# Designing a minibinder against a DUF4830 protein

The target is a DUF4830 domain-containing protein from Bacillus shivajii. Its site comprises a beta-sheet edge, the adjoining sheet face, and nearby helices and loops.

Target sequence: MRKISFLIFVSFIFIIGCQDREREGIPFPKEHENYLSSYGWDIRYSHSKVYFNYQETDKSIVHNQLNEHQKYVQEKKENANIDLTPYLDEPILQRGYIVETGSLNYDWIQAYVYEADDEMIGGYLVLYRKDKNDGVPVEIPLLDYQDLVG

Starting binder, 93 residues: MPRFDIEVRFDAKKKKVIITLYVPDISDPRLIEVVIDVVEAFEEHGIDVKLRLHNFGDFDDDDDDDDDEDSVRMLRDTLHRALPIASALFGRQ

Predicted complex (target, then binder):
Amino acid sequence: MRKISFLIFVSFIFIIGCQDREREGIPFPKEHENYLSSYGWDIRYSHSKVYFNYQETDKSIVHNQLNEHQKYVQEKKENANIDLTPYLDEPILQRGYIVETGSLNYDWIQAYVYEADDEMIGGYLVLYRKDKNDGVPVEIPLLDYQDLVG
Amino acid sequence: MPRFDIEVRFDAKKKKVIITLYVPDISDPRLIEVVIDVVEAFEEHGIDVKLRLHNFGDFDDDDDDDDDEDSVRMLRDTLHRALPIASALFGRQ
């Protein structure tokens, strides 16, 4: 073997060892995987992580926030059967996942979960298929996979 | 299946949202278009956006991209779902 080949080999090892792989997504807790699996949903991968904490809000604008805040909370009660009201003075984490569709006739299904203080609050599903609901994704409460199959 | 992830944090005092995107190709014109549309939607609501872009890298991405339009739609939908949360946090007059 020529010495030049050895130097090239060492350079490749150094380059490979120095190359930091981009993450395949934001890591997610096993508790979320267990939670969704208990409904029959298997996570494929994470697609979102959203932090919100009303305690950081400027108190001088809290009055104007009440209507929009109540609107969001009411929307999640009506569309997702999730009551965020007990947790609004704590940091809330929302995680969104793509789940396996299995035999369901959708292009993709998302599962969103909420937690506060490491406790699961609830979750909901977003169902999408291009030729359904005029191509608009639909929010529904977190249901068992088998109930959705029907 | 599309590979993206986002992290969204809110700064309610400054009416600012920090969005970190992890995408497979930050130079993809379709992703850039989504980013512009989302930033404009937040700014129409008086919300400043700080955007951070990170490349996922191309590990097991298929050369077949028959689902690329669905992944762009999913990213757009996912980012737009943060807007009602921002409205709830920041308040509107």

The binder's first strand pairs with target H47, K49 and Y51, while its second helix runs from target W108 toward Y72. All structures and effects described here come from computational prediction, not measurement. Each design makes replacements in the incumbent, the best design so far, and is compared with it. Replacements always name binder residues.

## Design 1: R9H, G91P

R9, in the first strand, rests against target Y51; loop residue G91 grazes target Q65. Predicted affinity falls, and the incumbent stays. P91 meets target N64 and Q65, but H9 nearly loses Y51. The shorter histidine may be responsible, although the pair is not tested separately.

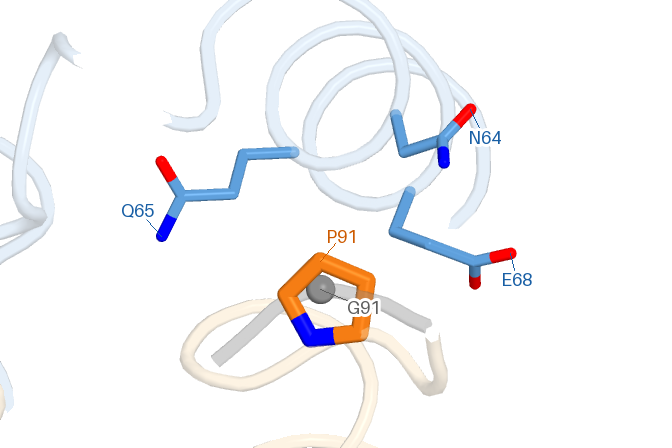
G91P near target N64, Q65 and E68, with the old residue gray, the new one orange and the target's residues blue. In every panel, a dashed line is a polar contact in that particular model; a bond that most other predictions lack is treated as absent in the text.

## Design 2: V8R, R9H

V8 pairs its backbone with target K49 and Y51 and touches V50, while binder R9 leans on target Y51. Computed binding goes down sharply, so neither replacement is kept. No reliable pose emerges. Since R9H also appears in the milder loss of design 1, suspicion falls on placing a charged arginine against nonpolar target V50.

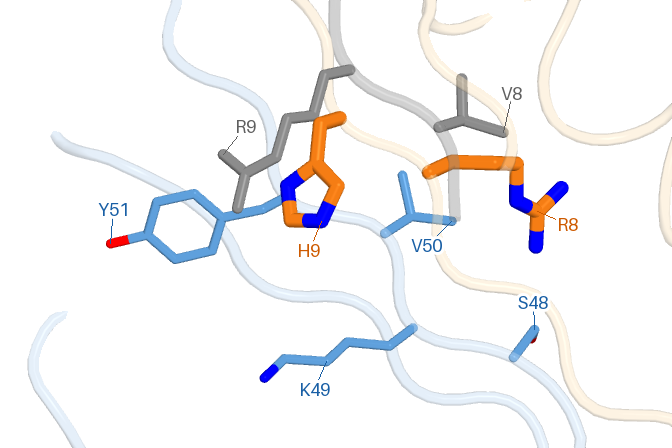
V8R and R9H beside target S48, K49, V50 and Y51.

## Design 3: F4H, D77L, I85V, A88V

Loop residue F4 touches target H47. In the second helix, D77 skims target W108, Q110 and P137, I85 contacts target F52 and Y72, and A88 also meets Y72. This combination is expected to hurt and is dropped.

H4 and V85 keep their partners, L77 settles against target W108 and P137, and V88 adds target E68 and H69. Elsewhere, binder E7, F10 and R81 lose packing, so the reshaped helix face may seat the binder less well.

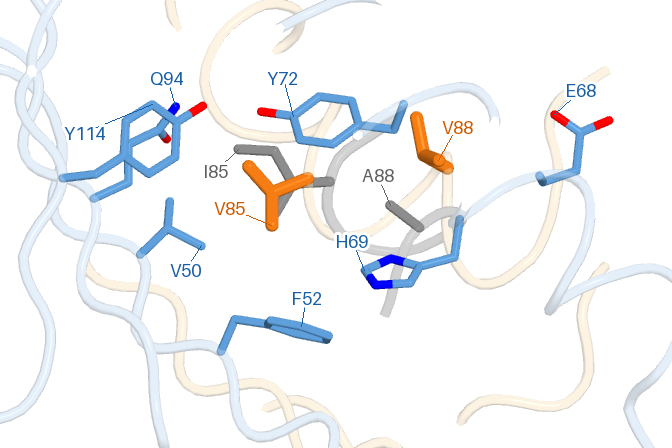
A88V and I85V near target F52, E68, H69 and Y72, with the old binder laid onto the new pose.

## Design 4: L89V, F90I

L89 ends the second helix against target Y54, and loop residue F90 brushes target I61 and Q65. Predicted affinity rises, making this the incumbent. V89 retains target Y54, adds F52 and forms a backbone hydrogen bond to Q65, while I90 remains peripheral. Smaller side chains may let this end of the helix settle closer.

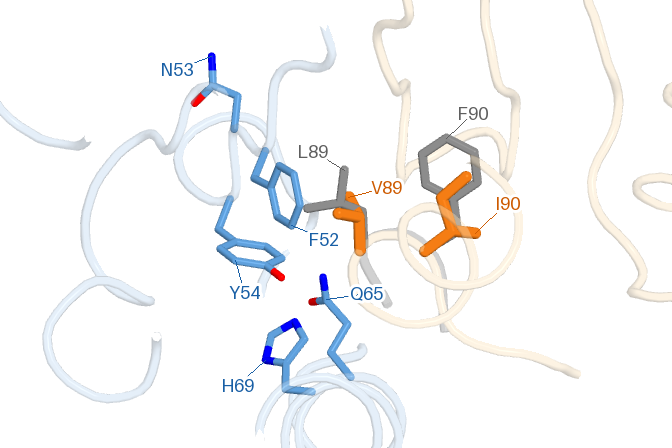
L89V and F90I with target F52, Y54 and Q65.

## Design 5: D5N, F10I, R81G, R92Q

In the first strand, D5 contacts target I26, H47 and S48, and F10 covers target V50 and Y51. Helical R81 lies across target Y112 and V126 and forms a salt bridge with E139. Loop residue R92 meets target N64 and E68. Computed binding goes down, and the set is discarded.

The pose shifts: N5 hydrogen-bonds to target S46 instead of S48, I10 makes only glancing contact, Q92 keeps just target E68, and G81 has no stable partner. R81G is a plausible cause, because glycine removes both packing and charge pairing and tends to destabilize helices.

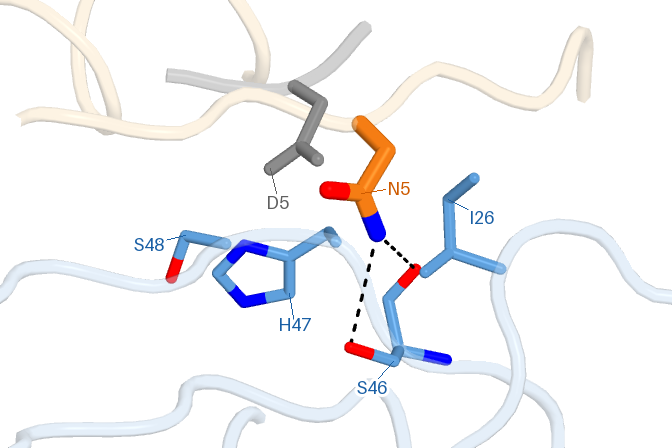
D5N among target I26, S46, H47 and S48.

## Design 6: F10W, K13Y, D60Q, M74V

F10 lies on target V50 and Y51. In the loops, K13 touches target D58 and D60 grazes target R23; helical M74 sits against target I98 and W108. These replacements are expected to reduce affinity greatly, and the incumbent stands.

In a shifted pose, W10 and Y13 lose steady contact, while Q60 and V74 keep the same neighbors. Tryptophan may be too bulky here, and valine suits a helix less well than methionine, but neither effect is isolated.

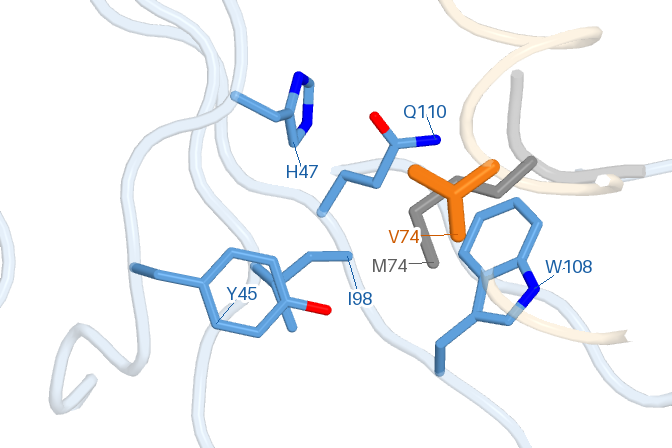
M74V beside target I98, W108 and Q110.

## Design 7: M1P, D5N

Terminal M1 lightly touches target Y45 and W108. D5 contacts target I26 and H47 and hydrogen-bonds to the S48 backbone. Predicted affinity is essentially unchanged, so the incumbent remains. The binder shifts, with P1 skimming target Y45 and N5 keeping only target I26. The aspartate's hydrogen bond appears dispensable.

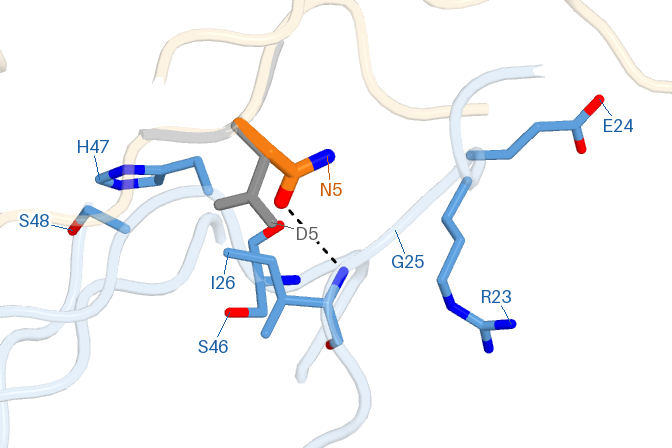
D5N with target I26, S46, H47 and S48.

## Design 8: A12S, M74L

Loop residue A12 touches target T57, and M74 occupies the patch formed by target I98 and W108. The pair is expected to help, and both are carried forward. S12 keeps the same partner. L74 holds the patch and adds target Q110, which also gains a hydrogen bond from binder D77. Leucine, nonpolar and comfortable in a helix, may fit more snugly than flexible methionine.

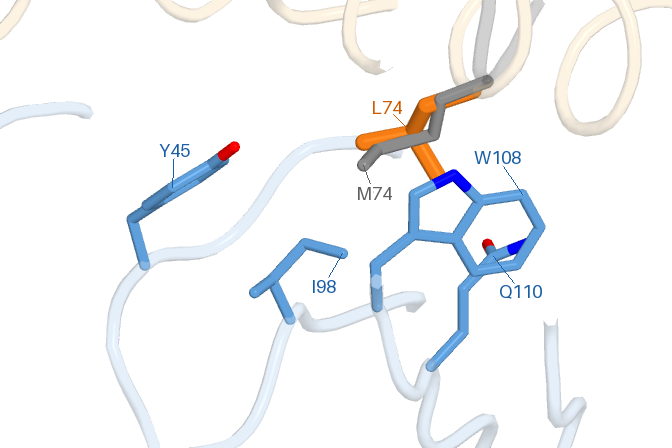
M74L against target I98, W108 and Q110.

## Design 9: I6V, D77Q, T78V, S87K

Strand residue I6 pairs with target H47 and K49. Along the helix, D77 contacts target W108 and Q110, T78 touches target H47, and S87 just reaches target E68. Computed binding goes up, and all four enter the incumbent.

The pose adjusts, with V6 and V78 preserving their contacts and K87 resting against target E68. Q77 hydrogen-bonds to target W108 and Q110 and extends to Y128 and P137. A longer, uncharged side chain plausibly suits these aromatic surroundings, though the gain belongs to the whole set.

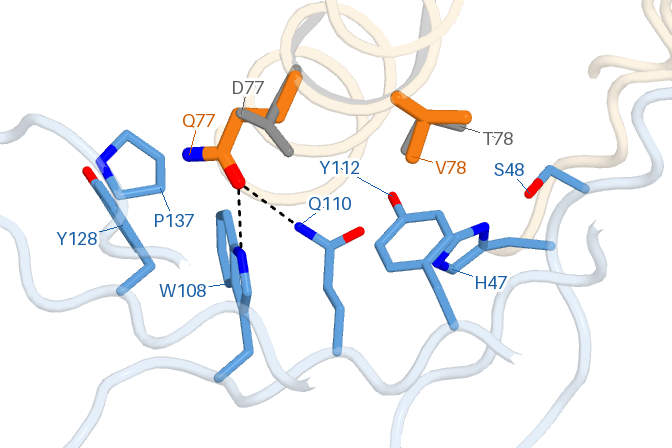
D77Q and T78V near target H47, W108, Q110 and Y128, with the old binder laid onto the new pose.

## Design 10: K15E, N55D, F56L, L74Q

Strand residues K15 and N55 have no stable target partners. Loop residue F56 touches target I26, and L74 contacts target I98, W108 and Q110. Predicted affinity falls; nothing is kept.

The binder moves, and E15, D55 and L56 make no lasting contact. Q74 hydrogen-bonds to target Y45 but loses Q110. That bond may not repay the cost of putting a polar amide on a largely nonpolar patch.

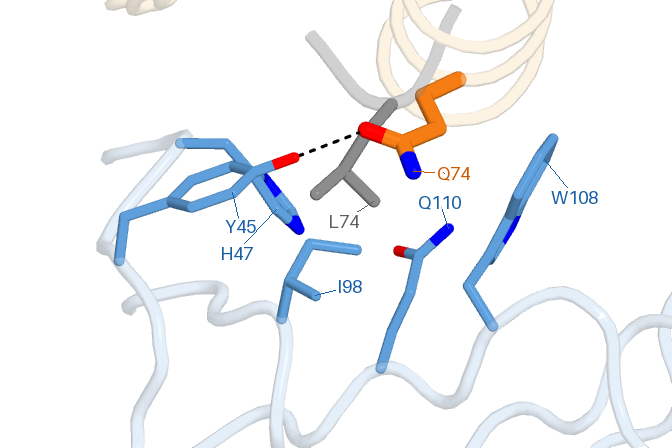
L74Q with target Y45, I98, W108 and Q110.

## Design 11: L74Y, K87R

L74 again starts on target I98, W108 and Q110, and K87 on target E68. The replacements are expected to reduce affinity and are set aside. Y74 adds a hydrogen bond to target H47, and R87 forms a salt bridge with target E68. However, the pose shifts and binder Q77 loses its bond to target Q110. The larger ring may displace the helix: new contacts need not mean a better fit.

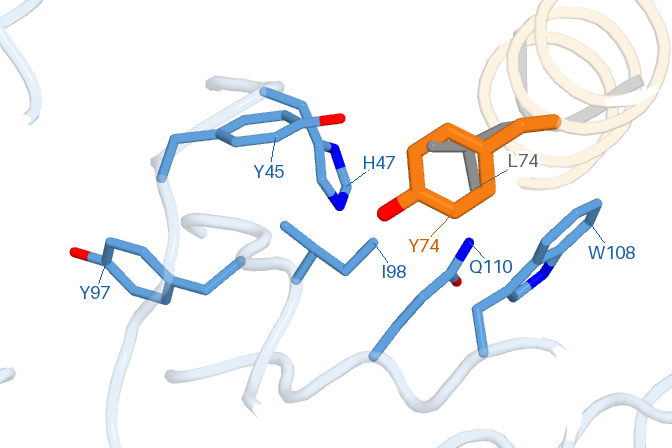
L74Y among target H47, I98, W108 and Q110.

## Design 12: K50R, L53M, N55W, F59Y

K50, L53 and N55 lie in the third strand and F59 in a loop, none steadily touching the target. Computed binding holds level, leaving the incumbent in place. Of the new residues, only Y59 finds a partner, target R23. The third strand probably contributes little directly to the interface.

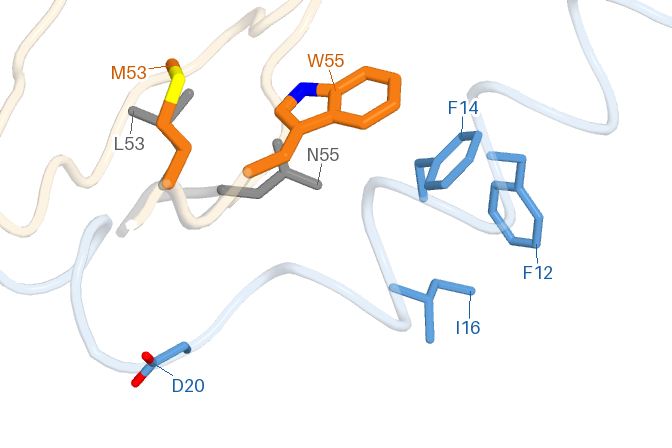
L53M and N55W with target F12, F14, I16 and D20.

## Design 13: F10I, S12A, A88M, G91P

F10 contacts target V50, Y51 and F52, and S12 hydrogen-bonds to the target E56 backbone. A88 touches target Y54 and Y72, while G91 has no steady partner. Together the replacements are expected to enhance affinity, and this becomes the incumbent.

I10 pairs its backbone with target Y51 and touches F52, and the restored A12 rests on target E56. M88 spreads across target F52, Y54, H69 and Y72, while P91 meets target T57, I61 and V62. Longer strand pairing and a stiffer, better packed loop may both contribute. F10I and G91P each appeared in a losing design earlier, so their context seems to matter.

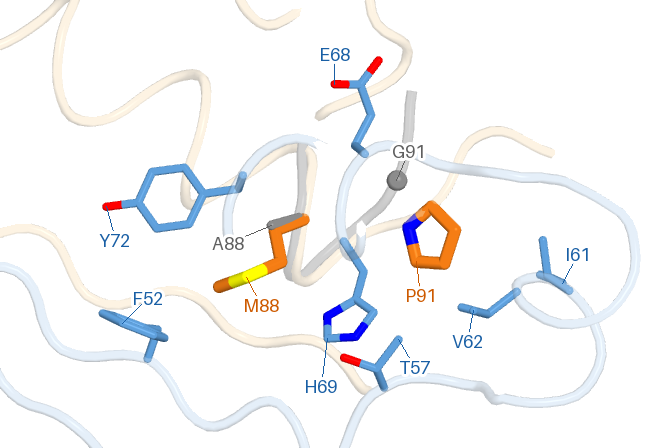
A88M and G91P near target F52, T57, I61, V62, H69 and Y72.

## Design 14: F56E, Q77N

F56 now touches target E22. Q77 hydrogen-bonds to target W108 and Q110 and reaches Y128 and P137. Predicted affinity barely moves, and the incumbent is retained. E56 loses contact, while the shorter N77 still touches target W108 and bonds to Q110. New hydrogen bonds from binder R73 and R81 to target Y128 and Y124, respectively, may compensate.

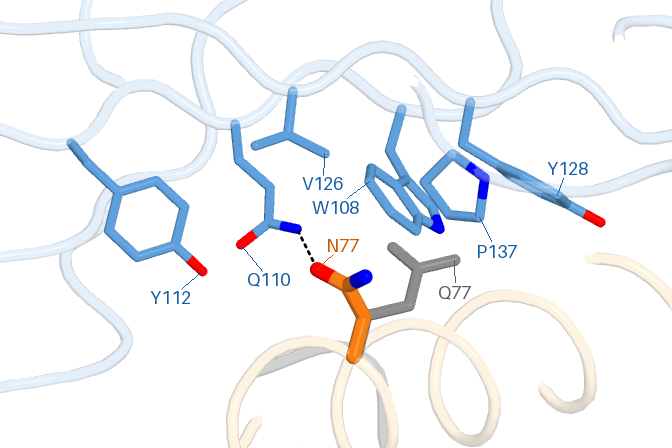
Q77N beside target W108, Q110, Y128 and P137.

## Design 15: D5N, M88A

D5 rests on target I26, and M88 lies among target F52, Y54, H69 and Y72. There is no clear change in computed binding, so neither is adopted. N5 adds target H47; A88 keeps target Y54 and Y72 and makes a backbone hydrogen bond to H69. This suggests that methionine's bulk is not the main source of the gain in design 13.

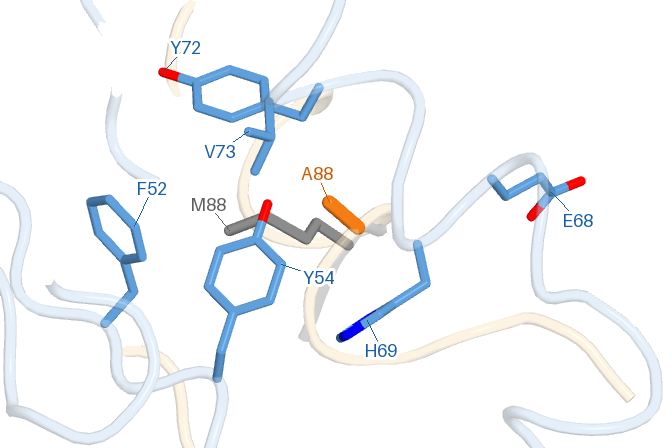
M88A with target F52, Y54, H69 and Y72.

## Design 16: E7I, R9K, D60W, Q77M

Strand residues E7 and R9 both touch target Y51, D60 has no stable partner, and Q77 hydrogen-bonds to target W108 and Q110. The set is expected neither to help nor to hurt and is not kept.

I7 and K9 retain target Y51, and W60 stays unengaged. M77 gives up the hydrogen bonds yet still lies against target W108, Y128 and P137, suggesting that nonpolar packing can substitute for them.

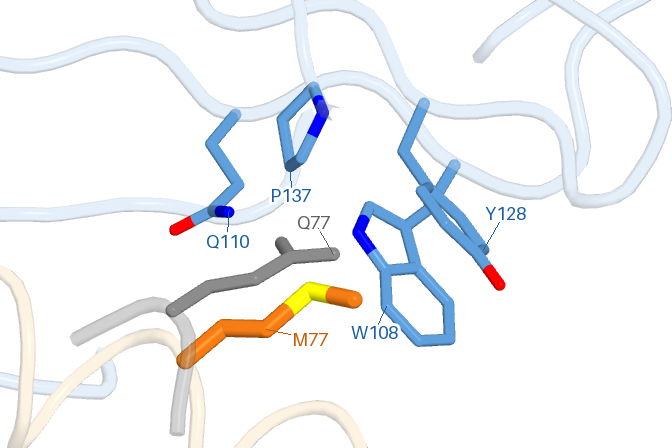
Q77M among target W108, Q110, Y128 and P137.

## Design 17: V8F, A12N

V8 pairs with target K49 and Y51 and contacts V50; A12 touches target E56. Predicted affinity stays about the same, and the incumbent holds. Despite a shifted pose, F8 preserves the pairing and packing, while N12 only brushes target N53 and Q55. Tolerance of phenylalanine suggests that arginine's difficulty at position 8 is charge more than size.

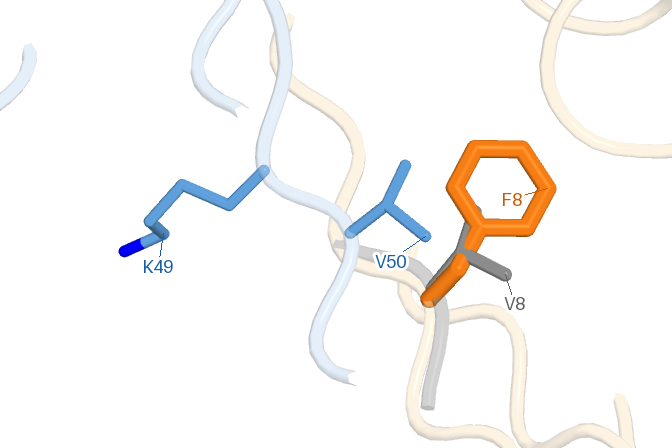
V8F beside target K49 and V50.

## The overall best design

Design 13 is the best, with predicted binding far above that of the start. It carries I6V, F10I, M74L, D77Q, T78V, S87K, A88M, L89V, F90I and G91P.

Final sequence: MPRFDVEVRIDAKKKKVIITLYVPDISDPRLIEVVIDVVEAFEEHGIDVKLRLHNFGDFDDDDDDDDDEDSVRLLRQVLHRALPIAKMVIPRQ

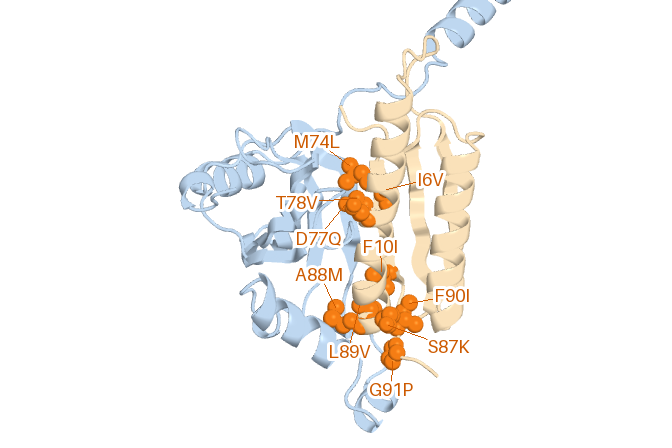
The whole final complex, with the target pale blue, the binder pale orange and side chains that differ from the start as orange spheres.

## What this target wants from a binder

The predictions favor a strand whose positions 6, 8 and 10 pair with the backbone of target H47, K49 and Y51. Nonpolar side chains suit them: valine at 6, valine or phenylalanine at 8, and isoleucine at 10.

Along the helix, they favor leucine at 74 against target I98 and W108, an uncharged glutamine, asparagine or methionine at 77, and arginine at 81 to span target Y112 and pair with E139. Farther on, isoleucine at 85 and valine at 89 cover target F52, position 88 accepts alanine or methionine, and proline at 91 can reach target I61 and V62. Position 5 tolerates asparagine, and the third strand offers little.

The predictions argue against arginine at 8, histidine at 9, tryptophan at 10, glycine at 81, and valine, glutamine or tyrosine at 74. Because every replacement comes with others, these preferences are inferences from combinations.